Designing a minibinder for a bacterial rhodanese-related sulfurtransferase

The target, a rhodanese-related sulfurtransferase: MENTGSILKRLQDWYVSRCNDDWEHTYGVFITNIDNPGWSLKVELKDTPLYELAFKEIKIQRSEENDWIICKVEEGNFQGYAGPNNLEELLSIFLDWAEENDR

The starting binder: SMSLLERVEAILNELEREGYIDELEKEVNPDDPEALYEFDIRRESGQEMRVFIGENDRVKLEYRFPKPDDAALRVLDALIDIVQEAMLQ

Predicted complex (target, then binder):
């Protein structure tokens, strides 16, 4: 059950649930590599139910140096960062939060 | 071995030939170090993806999902795999 296609489908389903023929023309989902190495995820939250919600910052560092995750909400965006093998987990953290709090 | 740019361009051309991309446009921006190359990727369903490739193999994937589209997910998955492989090498 755990594969990238499944998590990307969850992301798409969440995004589609926010579309109102206006929001999706201004805001999006951004996935970028970073030079630590690792990933950055930005999800723009303005005009969604998540925009006004508090998010308790997550910082995880495991035994391997490249096995880490940092998630926070800043300036109306979900900002997630993770080591190179942790993109799926990073996405699941966002989606679990979004789906649990998305009215 | 192929550069990250060459690998990205190769997979996008292959996906377009196989029908997962309806329109593929490339732009070159020599004065923009964060977006030296831009690929604009479109699907008939209204899916839009942009891939920016900058200096030092920085890749930014921007896309919007106005409707469910499994082919667009295939393209995103392929790009993620290529970038991940490059980071681990």
């Amino acid at each position: 059950m755990e594969n990238t296609g499944s998590i990307l489908k969850r992301l798409q389903d969440w995004y589609v649930s926010r579309c109102n023929d206006d929001w999706e023309h201004t805001y999006g989902v951004f996935i970028t590599n970073i030079d630590n190495p690792g990933w950055s995820l930005k999800v723009e939250l303005k005009d969604t139910p998540l925009y006004e919600l508090a998010f308790k910052e997550i910082k995880i560092q495991r035994s391997e140096e490249n096995d880490w995750i940092i998630c926070k909400v800043e300036e109306g965006n979900f900002q997630g960062y993770a080591g190179p093998n942790n993109l799926e987990e990073l996405l699941s953290i966002f989606l679990d939060w979004a789906e649990e709090n998305d009215r | 071995s192929m550069s990250l740019l060459e690998r990205v361009e190769a997979i996008l051309n292959e996906l377009e030939r196989e029908g997962y991309i309806d329109e593929l446009e490339k732009e070159v921006n020599p004065d923009d170090p964060e977006a030296l190359y831009e690929f604009d990727i479109r699907r008939e369903s209204g899916q839009e993806m942009r891939v920016f490739i900058g200096e030092n193999d920085r890749v930014k994937l921007e896309y919007r999902f106005p409707k469910p589209d499994d082919a667009a997910l295939r393209v995103l998955d392929a790009l993620i795999d290529i970038v991940q492989e490059a980071m681990l090498q």

All structures and binding effects here are computed rather than measured, so they may be mistaken.

1. What does K60R/K67E do to the starting binder? The pair is computed to be strongly unfavorable, so the starting binder remains the parent sequence, the best design so far. Binder Lys60, on strand 4, rests against target Phe30, while loop residue Lys67 grazes target Gln12 and Val16. The variant cannot be placed reliably on the target, and the effects of the bulkier arginine and the charge reversal cannot be separated.

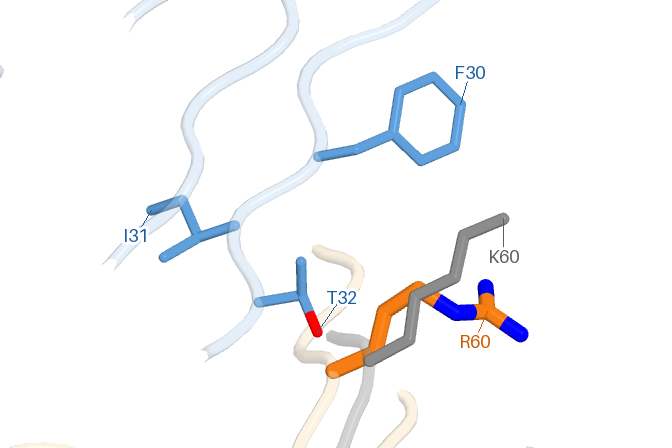
K60R is shown near target Phe30, Ile31 and Thr32, with the old side chain in gray, the new one in orange and target residues in blue. Each close-up shows one of several predicted models, with close polar atoms joined by dashes; some don't hold up in repeat predictions, and the text doesn't count them.

2. How does F65E fare? It is predicted to bind much more weakly and is dropped. Binder Phe65, in the loop after strand 4, lays its ring against target Gln12 and Tyr15. With glutamate there, the binding arrangement becomes uncertain. In this sequence, the charged side chain apparently cannot make up for the lost aromatic contact.

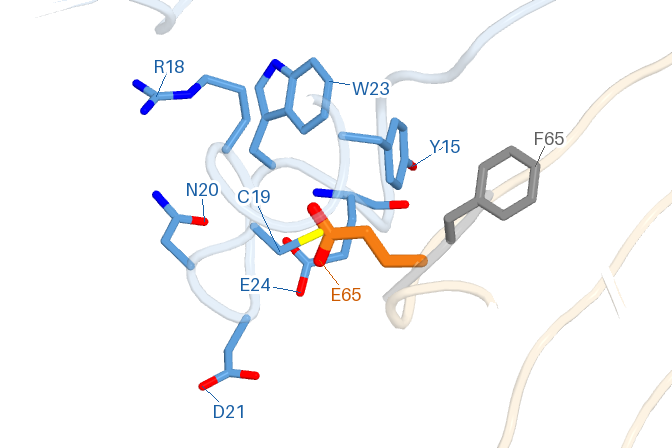
F65E, laid onto the earlier design's pose, is shown near target Tyr15, Cys19 and Glu24.

3. What comes of L73M/L88F? The computed effect is highly unfavorable, and the parent sequence stays. Both leucines belong to binder helix 2: Leu73 fits against target Leu8, Lys9 and Gln12, and Leu88 meets target Pro84. The replacements are still hydrophobic, yet no dependable complex emerges. Shape may matter at one or both sites.

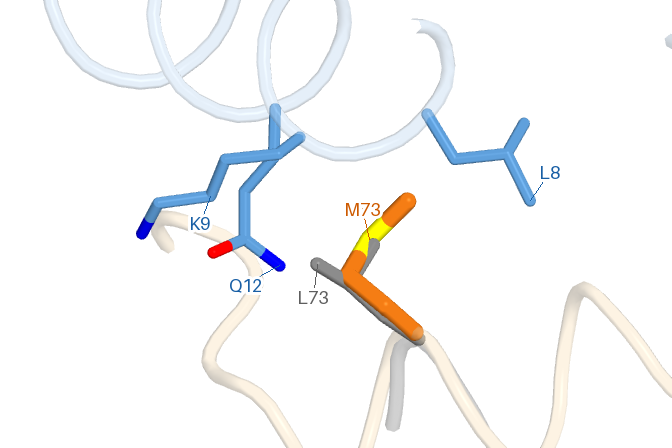
L73M, laid onto the earlier design's pose, is shown with target Leu8, Lys9 and Gln12.

4. What happens with Q84R? Much weaker binding is predicted, and the mutation is set aside. Binder Gln84, on helix 2, leans on target Trp39 and hydrogen-bonds to Asn85 and the backbone of Pro84. The arginine variant has no well-defined position on the target, perhaps because a longer, charged side chain fits poorly where the neutral amide sits.

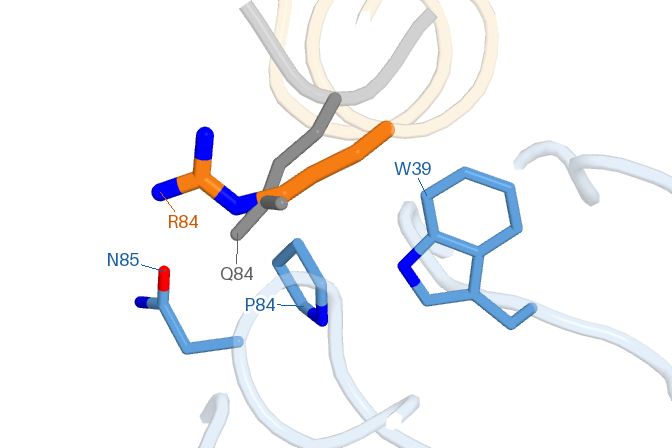
Q84R, laid onto the earlier design's pose, is shown with target Trp39, Pro84 and Asn85.

5. How does V59A affect binding? It is computed to be very unfavorable and is not kept. On binder strand 4, alanine preserves valine's backbone hydrogen bonds with target Asn33. Binder Arg58 exchanges its bond to the Asn33 backbone for a salt bridge with target Asp35, and binder Gln84 loses its bond to target Pro84. Valine favors strands more than alanine does, so it may hold this segment in shape.

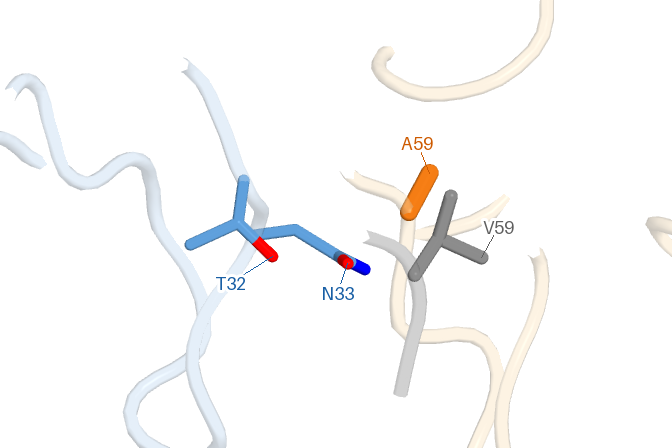
V59A is shown beside target Thr32 and Asn33.

6. What is the effect of Y63I/F65E? This variant is predicted to bind more tightly and becomes the parent sequence. At the end of binder strand 4, Ile63 keeps tyrosine's backbone pairing with target Val29. Glu65 trades the ring's contacts with target Gln12 and Tyr15 for hydrogen bonds to target His25 and, through backbone, Tyr15. Binder Pro68 gains contact with target Gln12, while binder Met87 leaves target Asn33. Since F65E alone is unfavorable, its effect depends on position 63, where the smaller, strand-favoring isoleucine may let the loop settle differently.

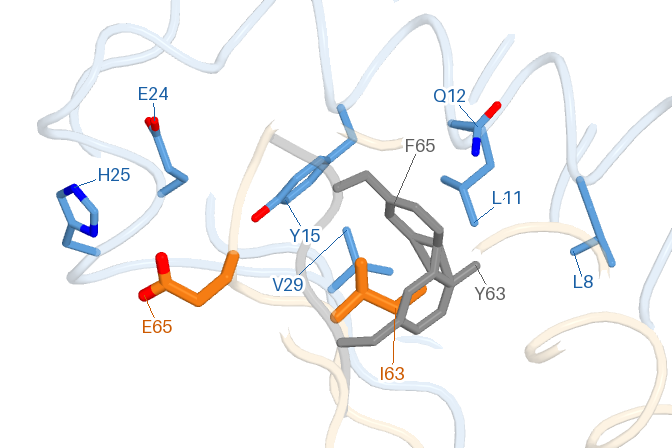
Y63I/F65E is shown with target Gln12, Tyr15, His25 and Val29.

7. Where does L36P lead? Binding is predicted to be weaker, so Leu36 stays. This position on binder strand 2 makes no lasting target contact with either side chain. The only difference at the interface is that binder Met87 touches target Asn33 again, which does not explain the result. Proline lacks a backbone NH and may disturb the binder's own sheet.

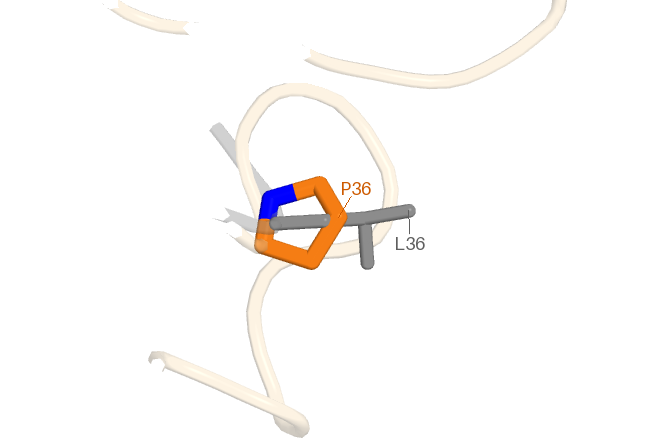
L36P is shown, with no target residue close enough to be drawn.

8. What does K67F change? It is computed to be strongly favorable and joins Y63I/F65E in the parent sequence. In the binder loop, Lys67 only brushes target Asp21, whereas Phe67 settles against target Gln12 and Tyr15 and forms a backbone hydrogen bond with Gln12. The ring covers the residues that Phe65 once touched, plausibly restoring aromatic packing while Glu65 supplies polar contacts. The gain comes even though binder Pro68 draws away from target Gln12 and Val16, and binder Gln84 loses its bond to target Asn85.

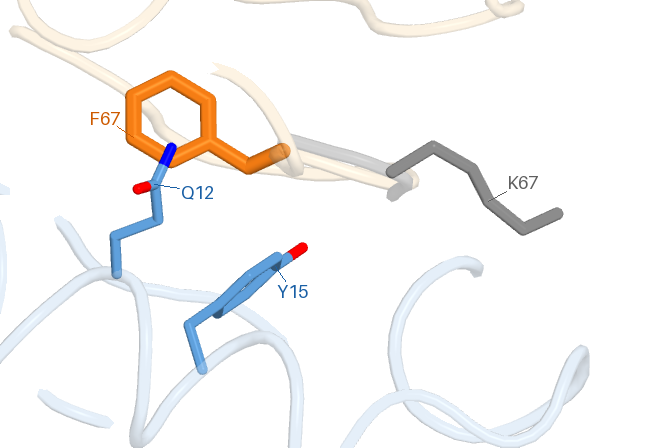
K67F is shown with target Gln12 and Tyr15, with the old binder laid onto the new pose.

9. How does L73F compare with the parent sequence? It is predicted to bind more weakly and is not carried forward. On binder helix 2, phenylalanine keeps leucine's contacts with target Leu8 and Lys9 but reaches Gly5 instead of Gln12. Binder Gln84 regains its bond to target Asn85, yet binder Phe67 leaves target Tyr15, and binder Glu65 loses its backbone bond to target Glu24. The larger ring may push the neighboring loop out of place.

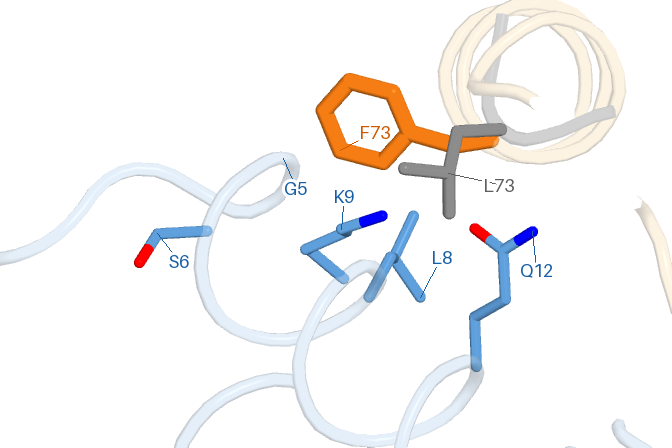
L73F is shown with target Gly5, Leu8, Lys9 and Gln12.

10. What about I63Y/I80L? The pair is computed to be unfavorable, and both isoleucines stay. Binder Tyr63 retains the contacts that Ile63 now makes with target Tyr15 and Val29, and also touches and hydrogen-bonds to Gln12. On helix 2, Leu80 adds target Met1 to isoleucine's partners, Leu8, Trp39 and Leu87. However, binder Arg64, Glu65 and Phe67 lose hydrogen bonds to target Thr26, Glu24 and Gln12, respectively. Local gains seem to come at the loop's expense, and either mutation could be responsible.

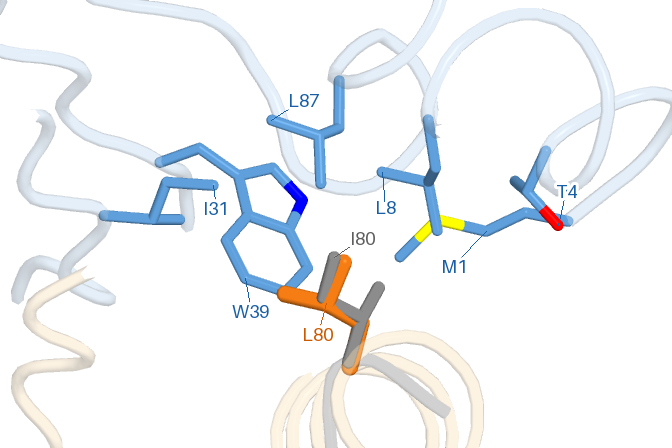
I80L is shown with target Met1, Leu8, Trp39 and Leu87.

11. What follows from R58E? The prediction is much weaker binding, so Arg58 is retained. On binder strand 4, arginine lies against target Thr32 and Asn33, while glutamate reaches only Thr32. Binder Glu65 also stops resting on target His25. Beyond the shorter reach, the negative charge may be unwelcome near target Asp35, which Arg58 pairs with in trial 5.

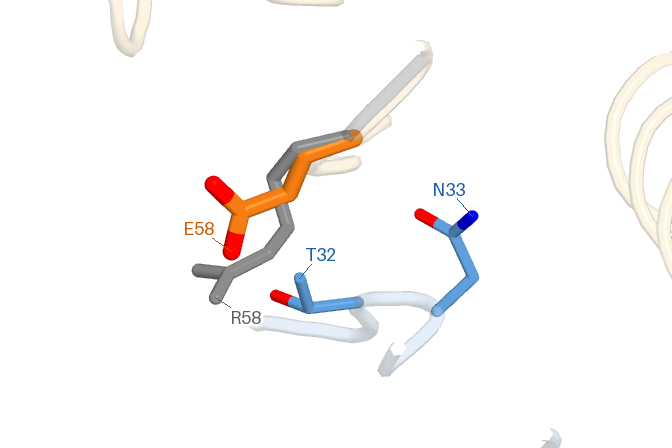
R58E is shown beside target Thr32 and Asn33.

12. What does P68K do? It is computed to be roughly neutral, and the parent sequence is unchanged. At this binder loop position, proline and lysine alike only skim target Gln12 and Val16, which may be why such different side chains are tolerated. Binder Gln84 recovers its hydrogen bond to target Asn85 with no evident benefit, as it also does in the unfavorable trials 9 to 11.

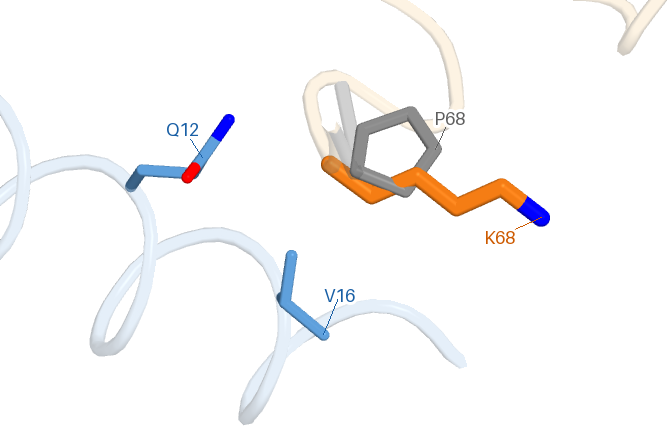
P68K is shown near target Gln12 and Val16.

13. How does I63K/E65A turn out? Binding is predicted to be far weaker, and the pair is discarded. Binder Ile63 sits against target Tyr15 and Val29, while Glu65 hydrogen-bonds with target Tyr15, Glu24 and His25. The variant yields no trustworthy bound structure. Lysine brings a charge to a hydrophobic contact and alanine removes a hydrogen-bonding side chain, so either or both could account for the loss.

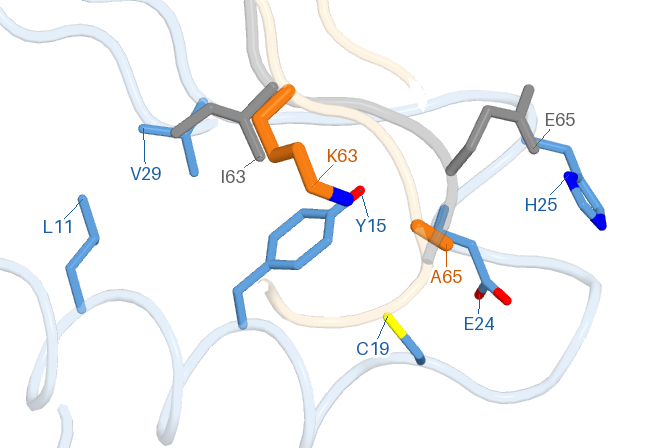
I63K/E65A, laid onto the earlier design's pose, is shown with target Tyr15, Glu24, His25 and Val29.

14. What happens with E65V on its own? The computed effect is strongly unfavorable, so Glu65 stays. Valine keeps the backbone hydrogen bond with target Tyr15 but loses glutamate's links to Glu24 and His25. Nearby, binder Leu61, Ile63 and Arg64 lose side-chain packing or hydrogen bonding with target Ile31, Tyr15 and Thr26, respectively. In this parent sequence, glutamate appears to anchor the loop and the adjoining strand in a way that a short, nonpolar side chain cannot.

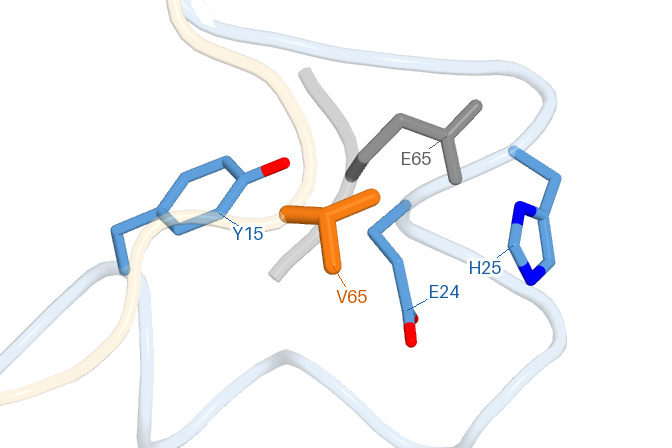
E65V is shown with target Tyr15, Glu24 and His25.

15. What is the result of R64W/D81L? This variant is predicted to bind more weakly and is left behind. In the binder loop, Trp64 replaces arginine's hydrogen bond to the target Thr26 backbone with packing against Tyr27, Gly28 and Phe30. On helix 2, Asp81 has no persistent target contact, and Leu81 only grazes target Met1. Binder Glu65 also loses its packing with target His25. The added hydrophobic contact apparently does not repay these losses, though neither mutation is tested alone.

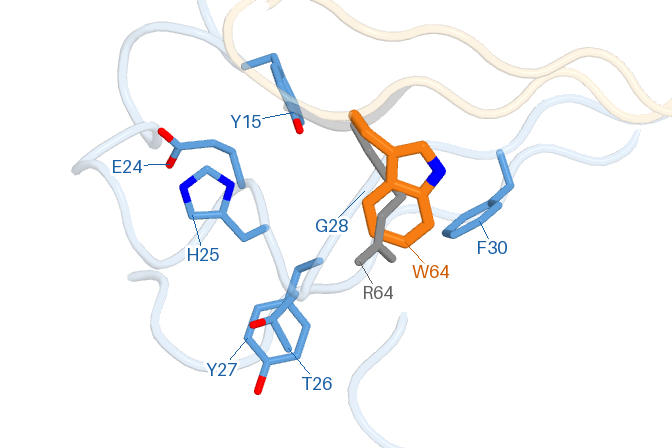
R64W is shown with target Thr26, Tyr27, Gly28 and Phe30.

16. How does D57M/L88W fare? The pair is computed to be highly unfavorable and is not adopted. On binder strand 4, Met57 keeps aspartate's backbone hydrogen bond with target Asn33. Near the end of helix 2, Trp88 touches target Pro84 just as leucine does. These unchanged contacts leave the large drop unexplained.

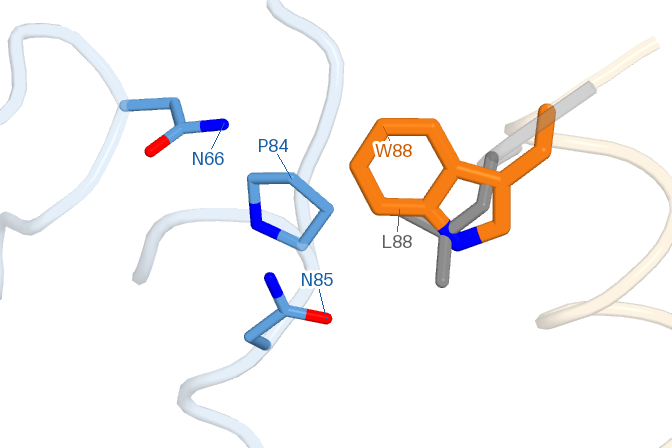
L88W is shown with target Asn66, Pro84 and Asn85.

17. What does L76A/I80V do? Much weaker binding is predicted, and the parent sequence stands. Both side chains on binder helix 2 shrink: Ala76 hardly reaches target Leu8, which Leu76 presses against, and Val80 keeps target Leu87 but loses Leu8 and Trp39. Binder Leu61 and Ile63 also lose packing with target Ile31 and Val29, and binder Glu65 loses its bond to target Glu24. Together, the smaller residues probably leave the hydrophobic center of the interface underfilled.

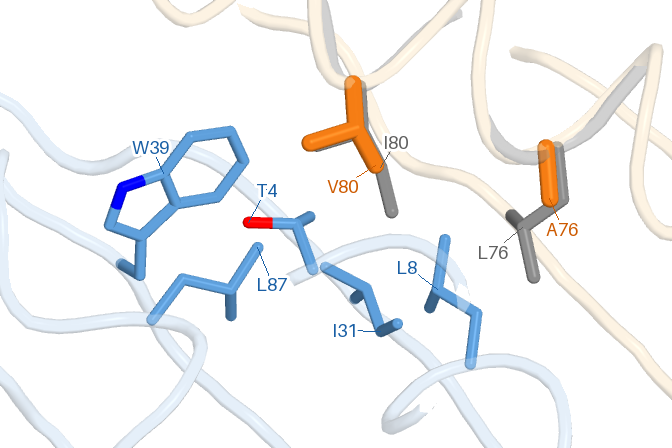
L76A/I80V is shown with target Leu8, Ile31, Trp39 and Leu87.

The best design carries Y63I/F65E/K67F and is predicted to bind much more tightly than the starting binder, with a confidently modelled interface.

Its sequence: SMSLLERVEAILNELEREGYIDELEKEVNPDDPEALYEFDIRRESGQEMRVFIGENDRVKLEIREPFPDDAALRVLDALIDIVQEAMLQ

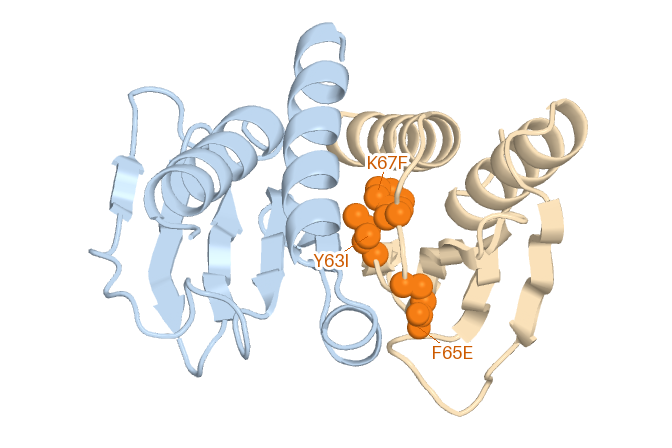
The whole final complex is shown with the target in pale blue, the binder in pale orange and the side chains that differ from the start as orange spheres.

What does this target want from a binder? The predictions favor a strand that pairs with target Val29, Ile31 and Asn33 through the backbone of binder Ile63, Leu61 and Val59, with a long, positive Arg58 beside target Thr32 and Asn33. In the following loop, they favor a polar Glu65 for target His25, supported by Ile63, and an aromatic Phe67 against target Gln12 and Tyr15. Binder position 68 accepts proline or lysine.

Along binder helix 2, the predictions favor aliphatic Leu73, Leu76 and Ile80 around target Leu8, with Ile80 also reaching Trp39 and Leu87. Binder Val83, neutral Gln84, Met87 and Leu88 complete the cover over target Trp39 and Pro84.

They disfavor, in the binder, proline at 36, glutamate at 58, alanine at 59, valine at 65, phenylalanine at 73, arginine at 84, and shrinking 76 and 80 together. Glu65 is also disfavored in the starting sequence, where Tyr63 is still present. Extra contacts are not computed to help when they come at the cost of the loop's hydrogen bonds.